A glutamate on the face of a helix, one turn from an aspartate and a phenylalanine, marks this site on bacterial 6-carboxy-5,6,7,8-tetrahydropterin synthase. Charged and aromatic side chains lie together here, beside a patch of proline and leucine. The binder is a nanobody that approaches with all three CDR loops.

Target sequence: MYKLVITSKFSAAHRLVDYPGACARIHGHNWTVKVTVAAKDVDDNGMVVDLVELKRHIDACVDQFDHRVLNDVPPFDRLNPTSENIAKYLYDFISERIDIKVEEVQVAEVDDYAVIFSPPND

Starting nanobody: EVQLVESGGGLVQPGGSLRLSCAASGGNARLYFVGWFRQAPGKEREFVAAIWSSFDLTAYADSVKGRFTISADNSKNTAYLQMNSLKPEDTAVYYCAKLTAGGSYDWGQGTLVTVSS

Modelled complex:
Amino acid sequence: MYKLVITSKFSAAHRLVDYPGACARIHGHNWTVKVTVAAKDVDDNGMVVDLVELKRHIDACVDQFDHRVLNDVPPFDRLNPTSENIAKYLYDFISERIDIKVEEVQVAEVDDYAVIFSPPND
Amino acid sequence: EVQLVESGGGLVQPGGSLRLSCAASGGNARLYFVGWFRQAPGKEREFVAAIWSSFDLTAYADSVKGRFTISADNSKNTAYLQMNSLKPEDTAVYYCAKLTAGGSYDWGQGTLVTVSS
């Protein structure tokens, strides 16, 4: 089994509603998004997929948040724009847009830690 | 390629009800973030309702709040618009589309709703 990791980035501001401390004020991050997809086999050229084209599609998905205040972007006008909720949103959105199975989406607002979303196992 | 197909439109008397469906078919037909829009003759297309089904979140235009209900069945890749207490001003072609931040894409062909005596 092959797993492919595509990295995409966006710059956005957010605030966390009902959070004590500095995060309740609007502030910005350079967000890093990592999308993991899986494939069982490769084609006759030894490739799972055209990675340049896959990255282009993923960048288009992520770019919807770029240069935005996330709290102004539905559904985050009514859902706290936490890394957890952003990761789940992007998992669902990207899964609607690409034909290859998305295994997980990782979102990091800083280099020190990240949130990974994947659907519950059965 | 993924196709959105609206159905359930028709002629109905004022005060009546209709249920519209938006089905995703073909390709990898996942449907999580869906909006309903409508366009009356000579008017611009306007927002009606939205659902972000994985978050159990909905939004409605003020003109339809309390009368229309959006829902989704993710196992069928289908969204629904239940329209109650219909008025002549609800007459329009209704479209579904996928949602983005501040926009929409992959529009269906539309289904006509006529509310008239």
């Amino acid at each position: 089994m092959y797993k492919l990791v595509i990295t995409s980035k966006f710059s956005a501001a957010h605030r966390l509603v009902d959070y004590p401390g500095a995060c309740a004020r609007i502030h910005g991050h350079n967000w890093t998004v990592k999308v993991t997809v899986a494939a069982k086999d490769v084609d006759d050229n030894g490739m799972v997929v055209d990675l340049v084209e896959l990255k282009r599609h993923i960048d288009a998905c992520v770019d919807q948040f770029d240069h935005r205040v996330l709290n102004d972007v539905p559904p985050f006008d009514r859902l706290n724009p936490t890394s957890e909720n952003i990761a789940k949103y992007l998992y669902d959105f990207i899964s609607e847009r690409i034909d290859i199975k998305v295994e997980e989406v990782q979102v990091a607002e800083v280099d020190d830690y990240a949130v990974i979303f994947s659907p519950p196992n059965d | 390629e993924v196709q959105l197909v609206e159905s359930g439109g028709g002629l109905v008397q004022p005060g009546g009800s209709l249920r519209l469906s938006c089905a995703a078919s073909g390709g990898n037909a996942r449907l999580y973030f869906v909006g309903w829009f409508r366009q009356a003759p000579g008017k611009e297309r306007e927002f009606v309702a939205a659902i972000w089904s994985s978050f159990d979140l909905t939004a409605y235009a003020d003109s339809v709040k309390g009368r229309f209900t959006i829902s989704a069945d993710n196992s069928k890749n289908t969204a629904y618009l239940q329209m109650n207490s219909l008025k002549p001003e609800d007459t329009a072609v209704y479209y579904c589309a996928k949602l983005t931040a501040g926009g929409s894409y992959d529009w269906g062909q539309g289904t006509l709703v006529t509310v008239s005596s």

Every structure and outcome here comes from computation, and none from an assay. Residues are numbered sequentially along each chain, not by an antibody scheme. Each mutant makes one replacement in the current lead, initially the starting nanobody.

## T100A

In the binder's CDR3, Thr100 rests against target Phe93. Shortening it to alanine is computed to be unfavorable, and threonine stays. Ala100 only grazes target Phe93 and Arg97. Binder Lys98 and Leu99 gain contacts, including a salt bridge from Lys98 to target Glu96, but binder Asn28 and Arg30 lose packing. Threonine's extra bulk may help seat the loops along the helix.

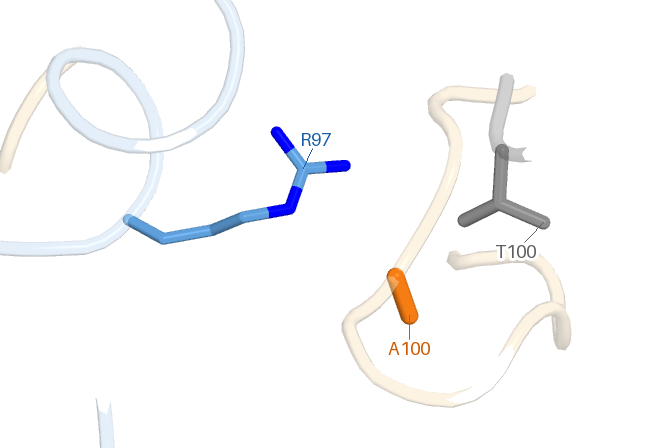
T100A near target Arg97, with the old binder laid onto the new pose, the old side chain gray, the new one orange and the target blue. The close-ups each come from a single predicted structure, whose polar contacts are dashed; the description keeps to bonds found in a majority of the models.

## L57S

L57S puts serine in place of a CDR2 leucine that touches target Leu79. The mutant comes out far behind in the prediction and is dropped. No reliable bound arrangement emerges, so its contacts are unknown, but a small polar side chain probably cannot replace the hydrophobic contact between leucines.

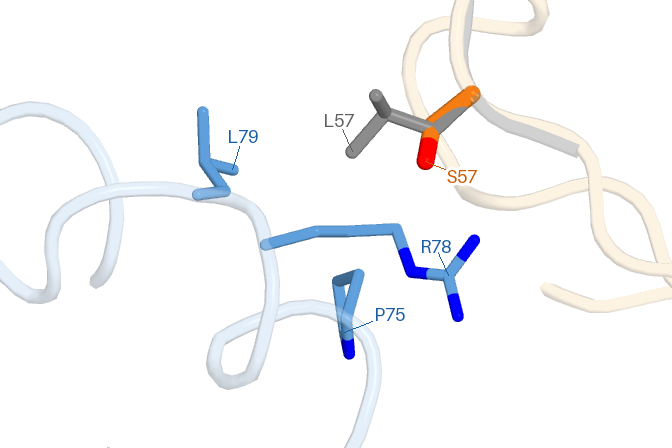
L57S laid onto the earlier pose, with target Pro75, Arg78 and Leu79.

## G102P

Binder Gly102, in CDR3, has no consistent partner on the target. Proline here comes out behind in the prediction, leaving the current lead unchanged. Pro102 meets target Gln64 and binder Lys98 meets target Glu96, while binder Arg30 and Thr100 lose their packing against the helix. Proline restricts the backbone and may reshape the loop at the expense of other contacts.

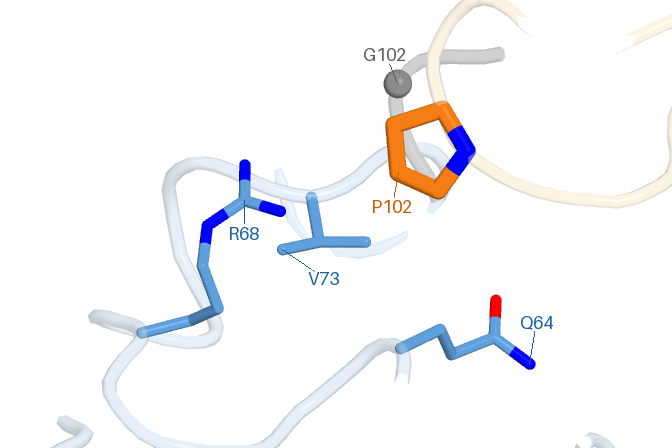
G102P with target Gln64, Arg68 and Val73.

## Y32R

Tyr32 in CDR1 lies against target Asp92 and Glu96, and its backbone hydrogen-bonds to Glu96. Y32R is computed to be strongly unfavorable and is discarded. The mutant cannot be placed with confidence. Although arginine complements the nearby acids in charge, the tyrosine's particular shape seems to matter more.

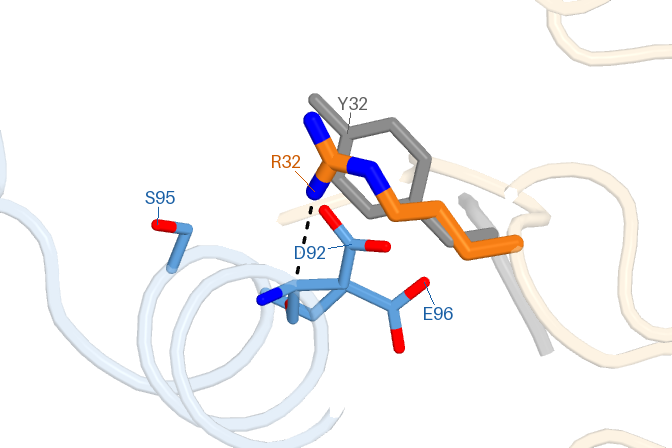
Y32R with target Asp92, Ser95 and Glu96.

## Y105S

Tyr105 in CDR3 leans on target Phe93 and Arg97. With serine in its place, the mutant comes out ahead in the prediction and becomes the current lead. Ser105 hydrogen-bonds to target Arg97, and binder Lys98 gains a hydrogen bond to the backbone of target Glu96, although binder Asn28 loses its bond to the backbone of target Ile98. Removing the ring may let CDR3 settle into a better polar fit at the helix end.

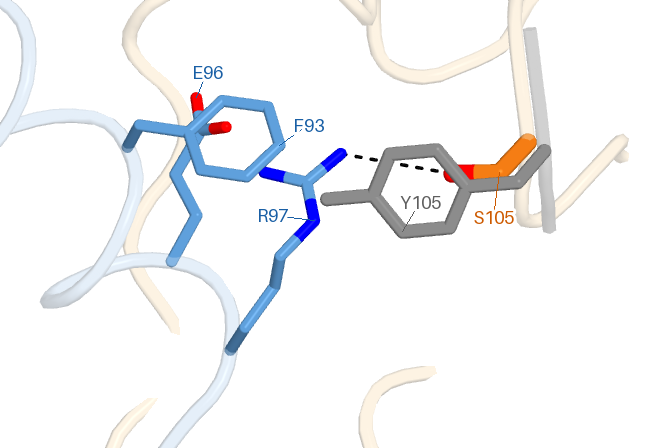
Y105S with target Phe93, Glu96 and Arg97.

## N28D

In the current lead, Asn28 of CDR1 touches target Asp99 and hydrogen-bonds to its backbone. N28D falls far behind in the prediction, so asparagine is retained. No dependable pose is found. Aspartate lacks the amide's hydrogen-bond donor, and its charge is probably repelled by target Asp99.

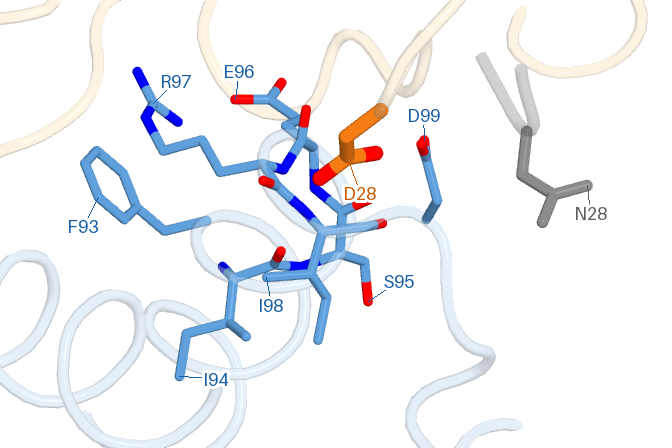
N28D laid onto the earlier pose, with target residues Phe93 through Asp99.

## K98A

Binder Lys98 runs alongside target Arg97 and hydrogen-bonds to the backbone of target Glu96. Cutting this CDR3 residue back to alanine is computed to be highly unfavorable, and lysine stays. The mutant's placement is uncertain, plausibly because a methyl group offers neither lysine's reach nor its donor group.

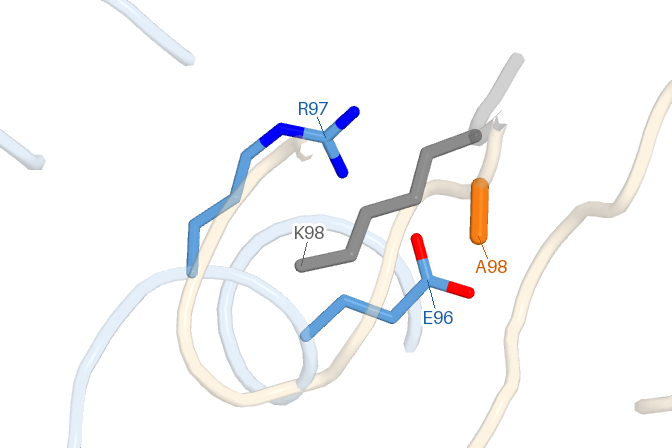
K98A laid onto the earlier pose, with target Glu96 and Arg97.

## W52V

Trp52 in CDR2 covers target Pro74 and Pro75. The valine replacement comes out far behind in the prediction and is set aside. It yields no convincing complex. Aromatic faces stack well on proline rings, and valine, though hydrophobic, is probably too small to span this patch.

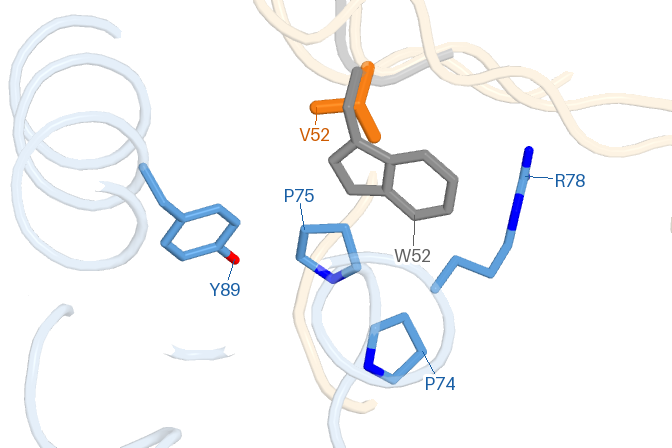
W52V with target Pro74, Pro75, Arg78 and Tyr89.

## F33I

Phe33 in CDR1 nestles among target Tyr89, Asp92 and Phe93, with its backbone hydrogen-bonded to target Glu96. F33I is computed to be about neutral, so the current lead stands. Isoleucine keeps those contacts, while binder Trp52 gains packing with target Tyr89 and binder Ser105 loses its bond to target Arg97. An aromatic ring appears dispensable here.

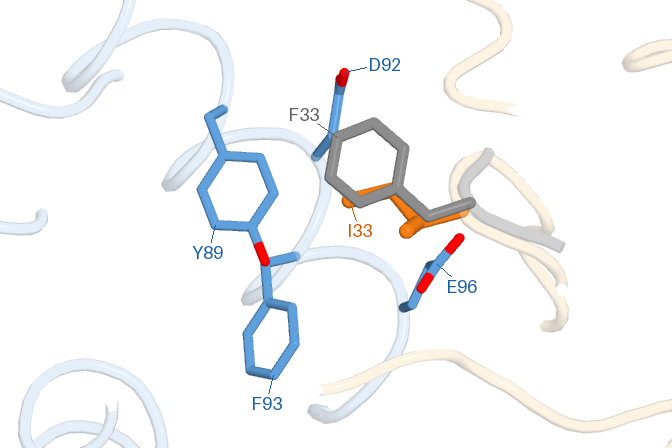
F33I with target Tyr89, Asp92, Phe93 and Glu96.

## A101G

Ala101 in CDR3 touches target Gln64 and also hydrogen-bonds to it through the binder backbone. Glycine comes out roughly level in the prediction and is not adopted. The hydrogen bond survives, but the packing disappears, as does a contact between binder Leu57 and target Arg78. The backbone likely does most of the work at this position.

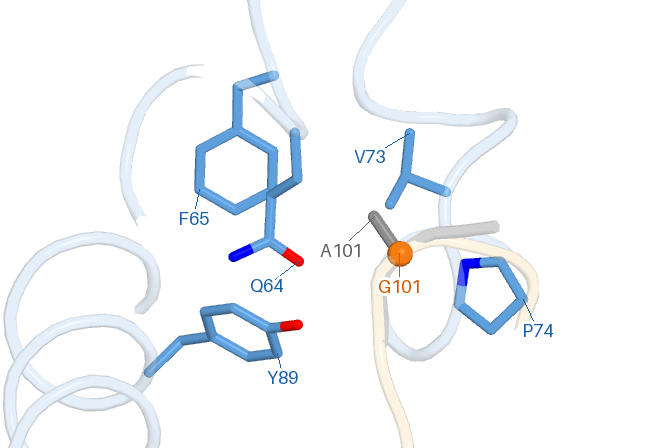
A101G with target Gln64, Phe65 and Val73.

## L99A

Leu99 in CDR3 only brushes target Phe93 and Arg97. L99A is computed to be strongly unfavorable, and leucine remains. No trustworthy pose results. Such light contacts do not explain so large a loss, though leucine may support the shape of the loop itself.

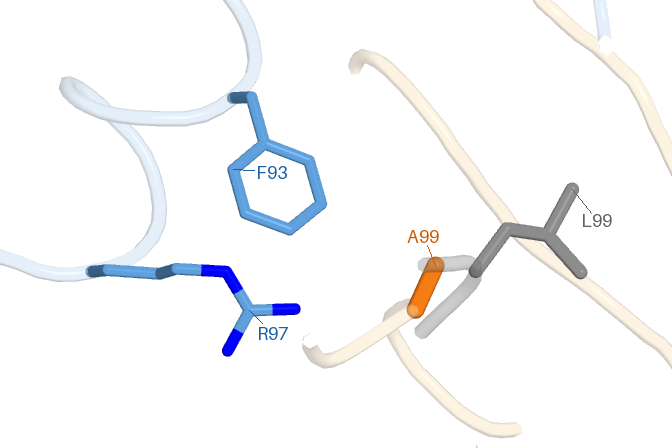
L99A with target Phe93 and Arg97.

## F33Y

F33Y adds a hydroxyl to the binder ring that sits against target Tyr89, Asp92 and Phe93. The prediction is essentially unchanged, and the current lead is kept. Tyr33 gains a hydrogen bond to target Asp92 and gives up packing with target Phe93, keeping its other contacts. The gain and loss may cancel.

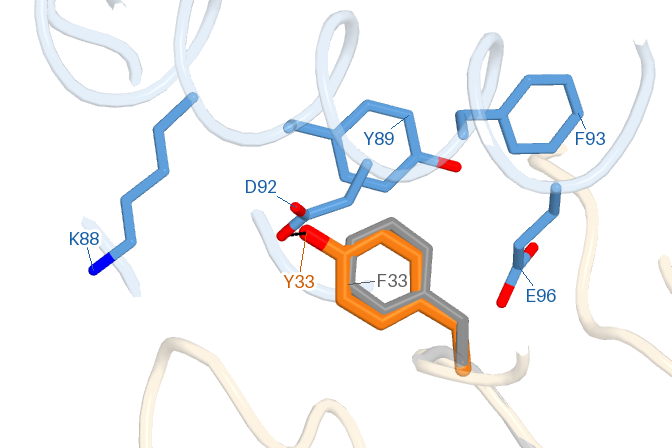
F33Y with target Lys88, Tyr89, Asp92, Phe93 and Glu96.

## Y32W

Y32W enlarges the binder ring lying over target Asp92 and Glu96. In the prediction it lands far behind, so tyrosine is retained. The mutant has no well-defined placement on the target. Together with Y32R, this suggests a close fit to tyrosine that neither positive charge nor a larger aromatic reproduces.

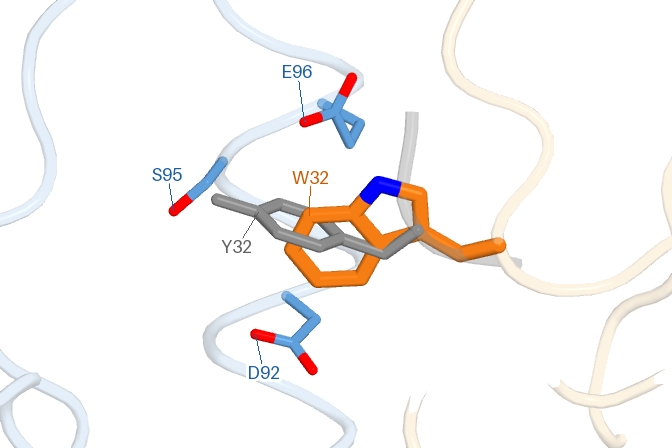
Y32W with target Asp92, Ser95 and Glu96.

## S54D

Ser54 in CDR2 hydrogen-bonds to target Asp92 and, through its own backbone, to target Lys88. Aspartate here is computed to be very unfavorable and is not carried forward. No reliable complex is modelled. The replacement probably trades a donor for a negative charge facing target Asp92, a cost the nearby lysine seems unable to offset.

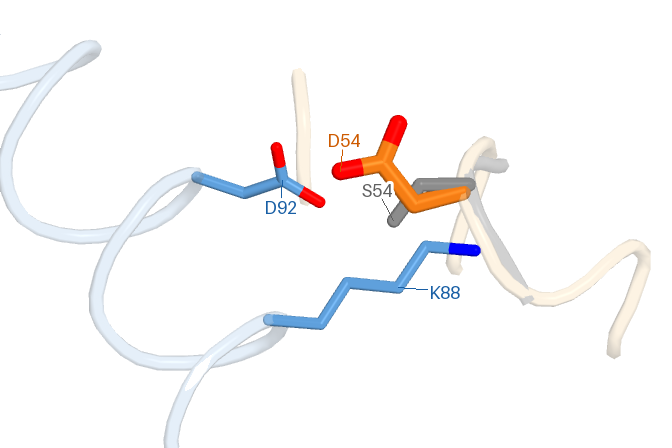
S54D laid onto the earlier pose, with target Lys88 and Asp92.

## F33H

F33H places a smaller, polar ring where binder Phe33 meets target Tyr89, Asp92 and Phe93. The replacement is computed to be favorable and joins Y105S in the current lead. His33 has the same packing partners and the same backbone bond to target Glu96, so the contacts do not explain the gain. Histidine may suit a partly aromatic, partly acidic surface by offering polarity without tyrosine's bulk.

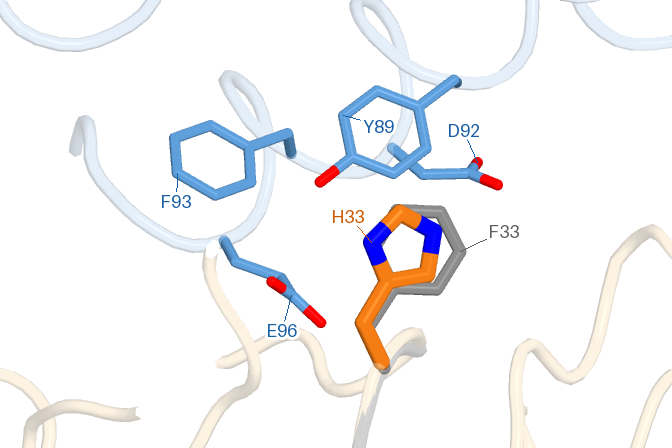
F33H with target Tyr89, Asp92, Phe93 and Glu96.

## L99Y

Binder Leu99, in light contact with target Phe93 and Arg97, now becomes tyrosine. This mutant comes out behind in the prediction and is dropped. Tyr99 forms a backbone hydrogen bond to target Arg97, and binder Trp52 reaches target Tyr89. However, binder Ala101 loses its hold on target Gln64, and binder Ser105 its bond to target Arg97. Read with L99A, this suggests that leucine's size helps position CDR3.

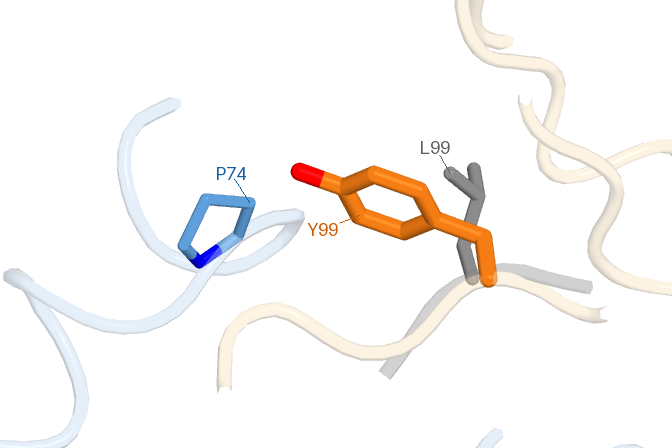
L99Y with target Pro74.

## H33G

H33G removes the binder side chain lodged among target Tyr89, Asp92 and Phe93. It is computed to be strongly unfavorable, and histidine stays. The bound arrangement becomes uncertain. Glycine could in principle keep the backbone bond to target Glu96, but it probably leaves a gap and loosens the loop.

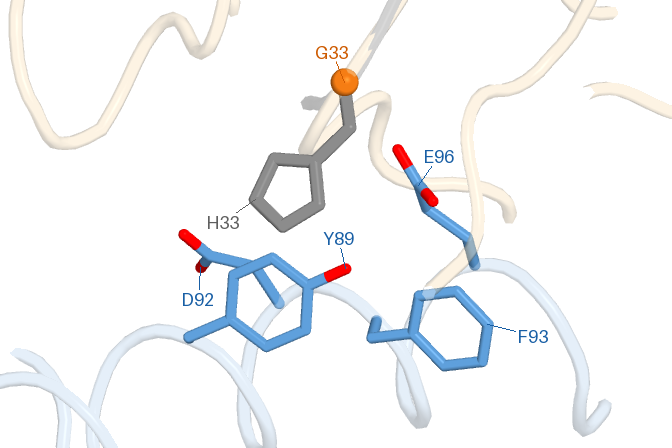
H33G laid onto the earlier pose, with target Tyr89, Asp92, Phe93 and Glu96.

## The design and its target

The best design overall carries Y105S and F33H. It comes out far ahead of the starting nanobody in the prediction, with a confidently modelled interface.

Final sequence: EVQLVESGGGLVQPGGSLRLSCAASGGNARLYHVGWFRQAPGKEREFVAAIWSSFDLTAYADSVKGRFTISADNSKNTAYLQMNSLKPEDTAVYYCAKLTAGGSSDWGQGTLVTVSS

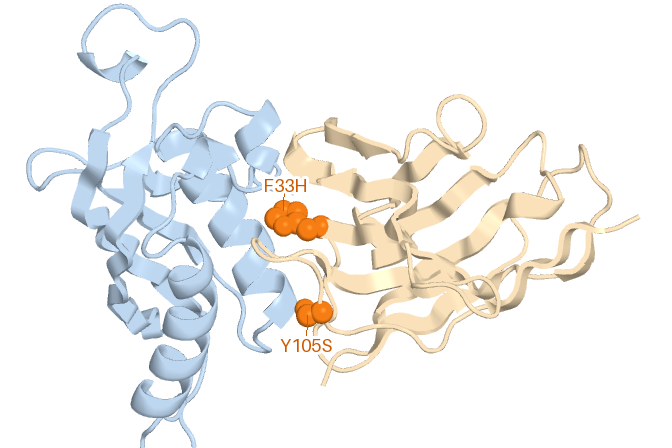
The whole final complex, with the target pale blue, the binder pale orange and the side chains from F33H and Y105S as orange spheres.

The predictions favor a binder that covers the target helix from Lys88 to Arg97 with closely fitting side chains. In CDR1, that means tyrosine at 32 and a space-filling residue at 33, where histidine does best and phenylalanine, isoleucine and tyrosine are tolerated. In CDR2, they favor Trp52 over the target prolines and Leu57 against target Leu79. Binder Phe55 also spans target Leu79 and the helix, though it is never varied.

Around this core, the predictions favor hydrogen-bonding side chains at binder Asn28, Ser54, Lys98 and Ser105. CDR3 fares best keeping Leu99, Thr100 and flexible Gly102, while position 101 accepts alanine or glycine. The changes they disfavor in the binder are aspartate at 28 or 54 beside the target's acids, arginine or tryptophan at 32, tyrosine at 99, proline at 102, and cutting back to small side chains at 33, 52, 57, 98, 99 or 100.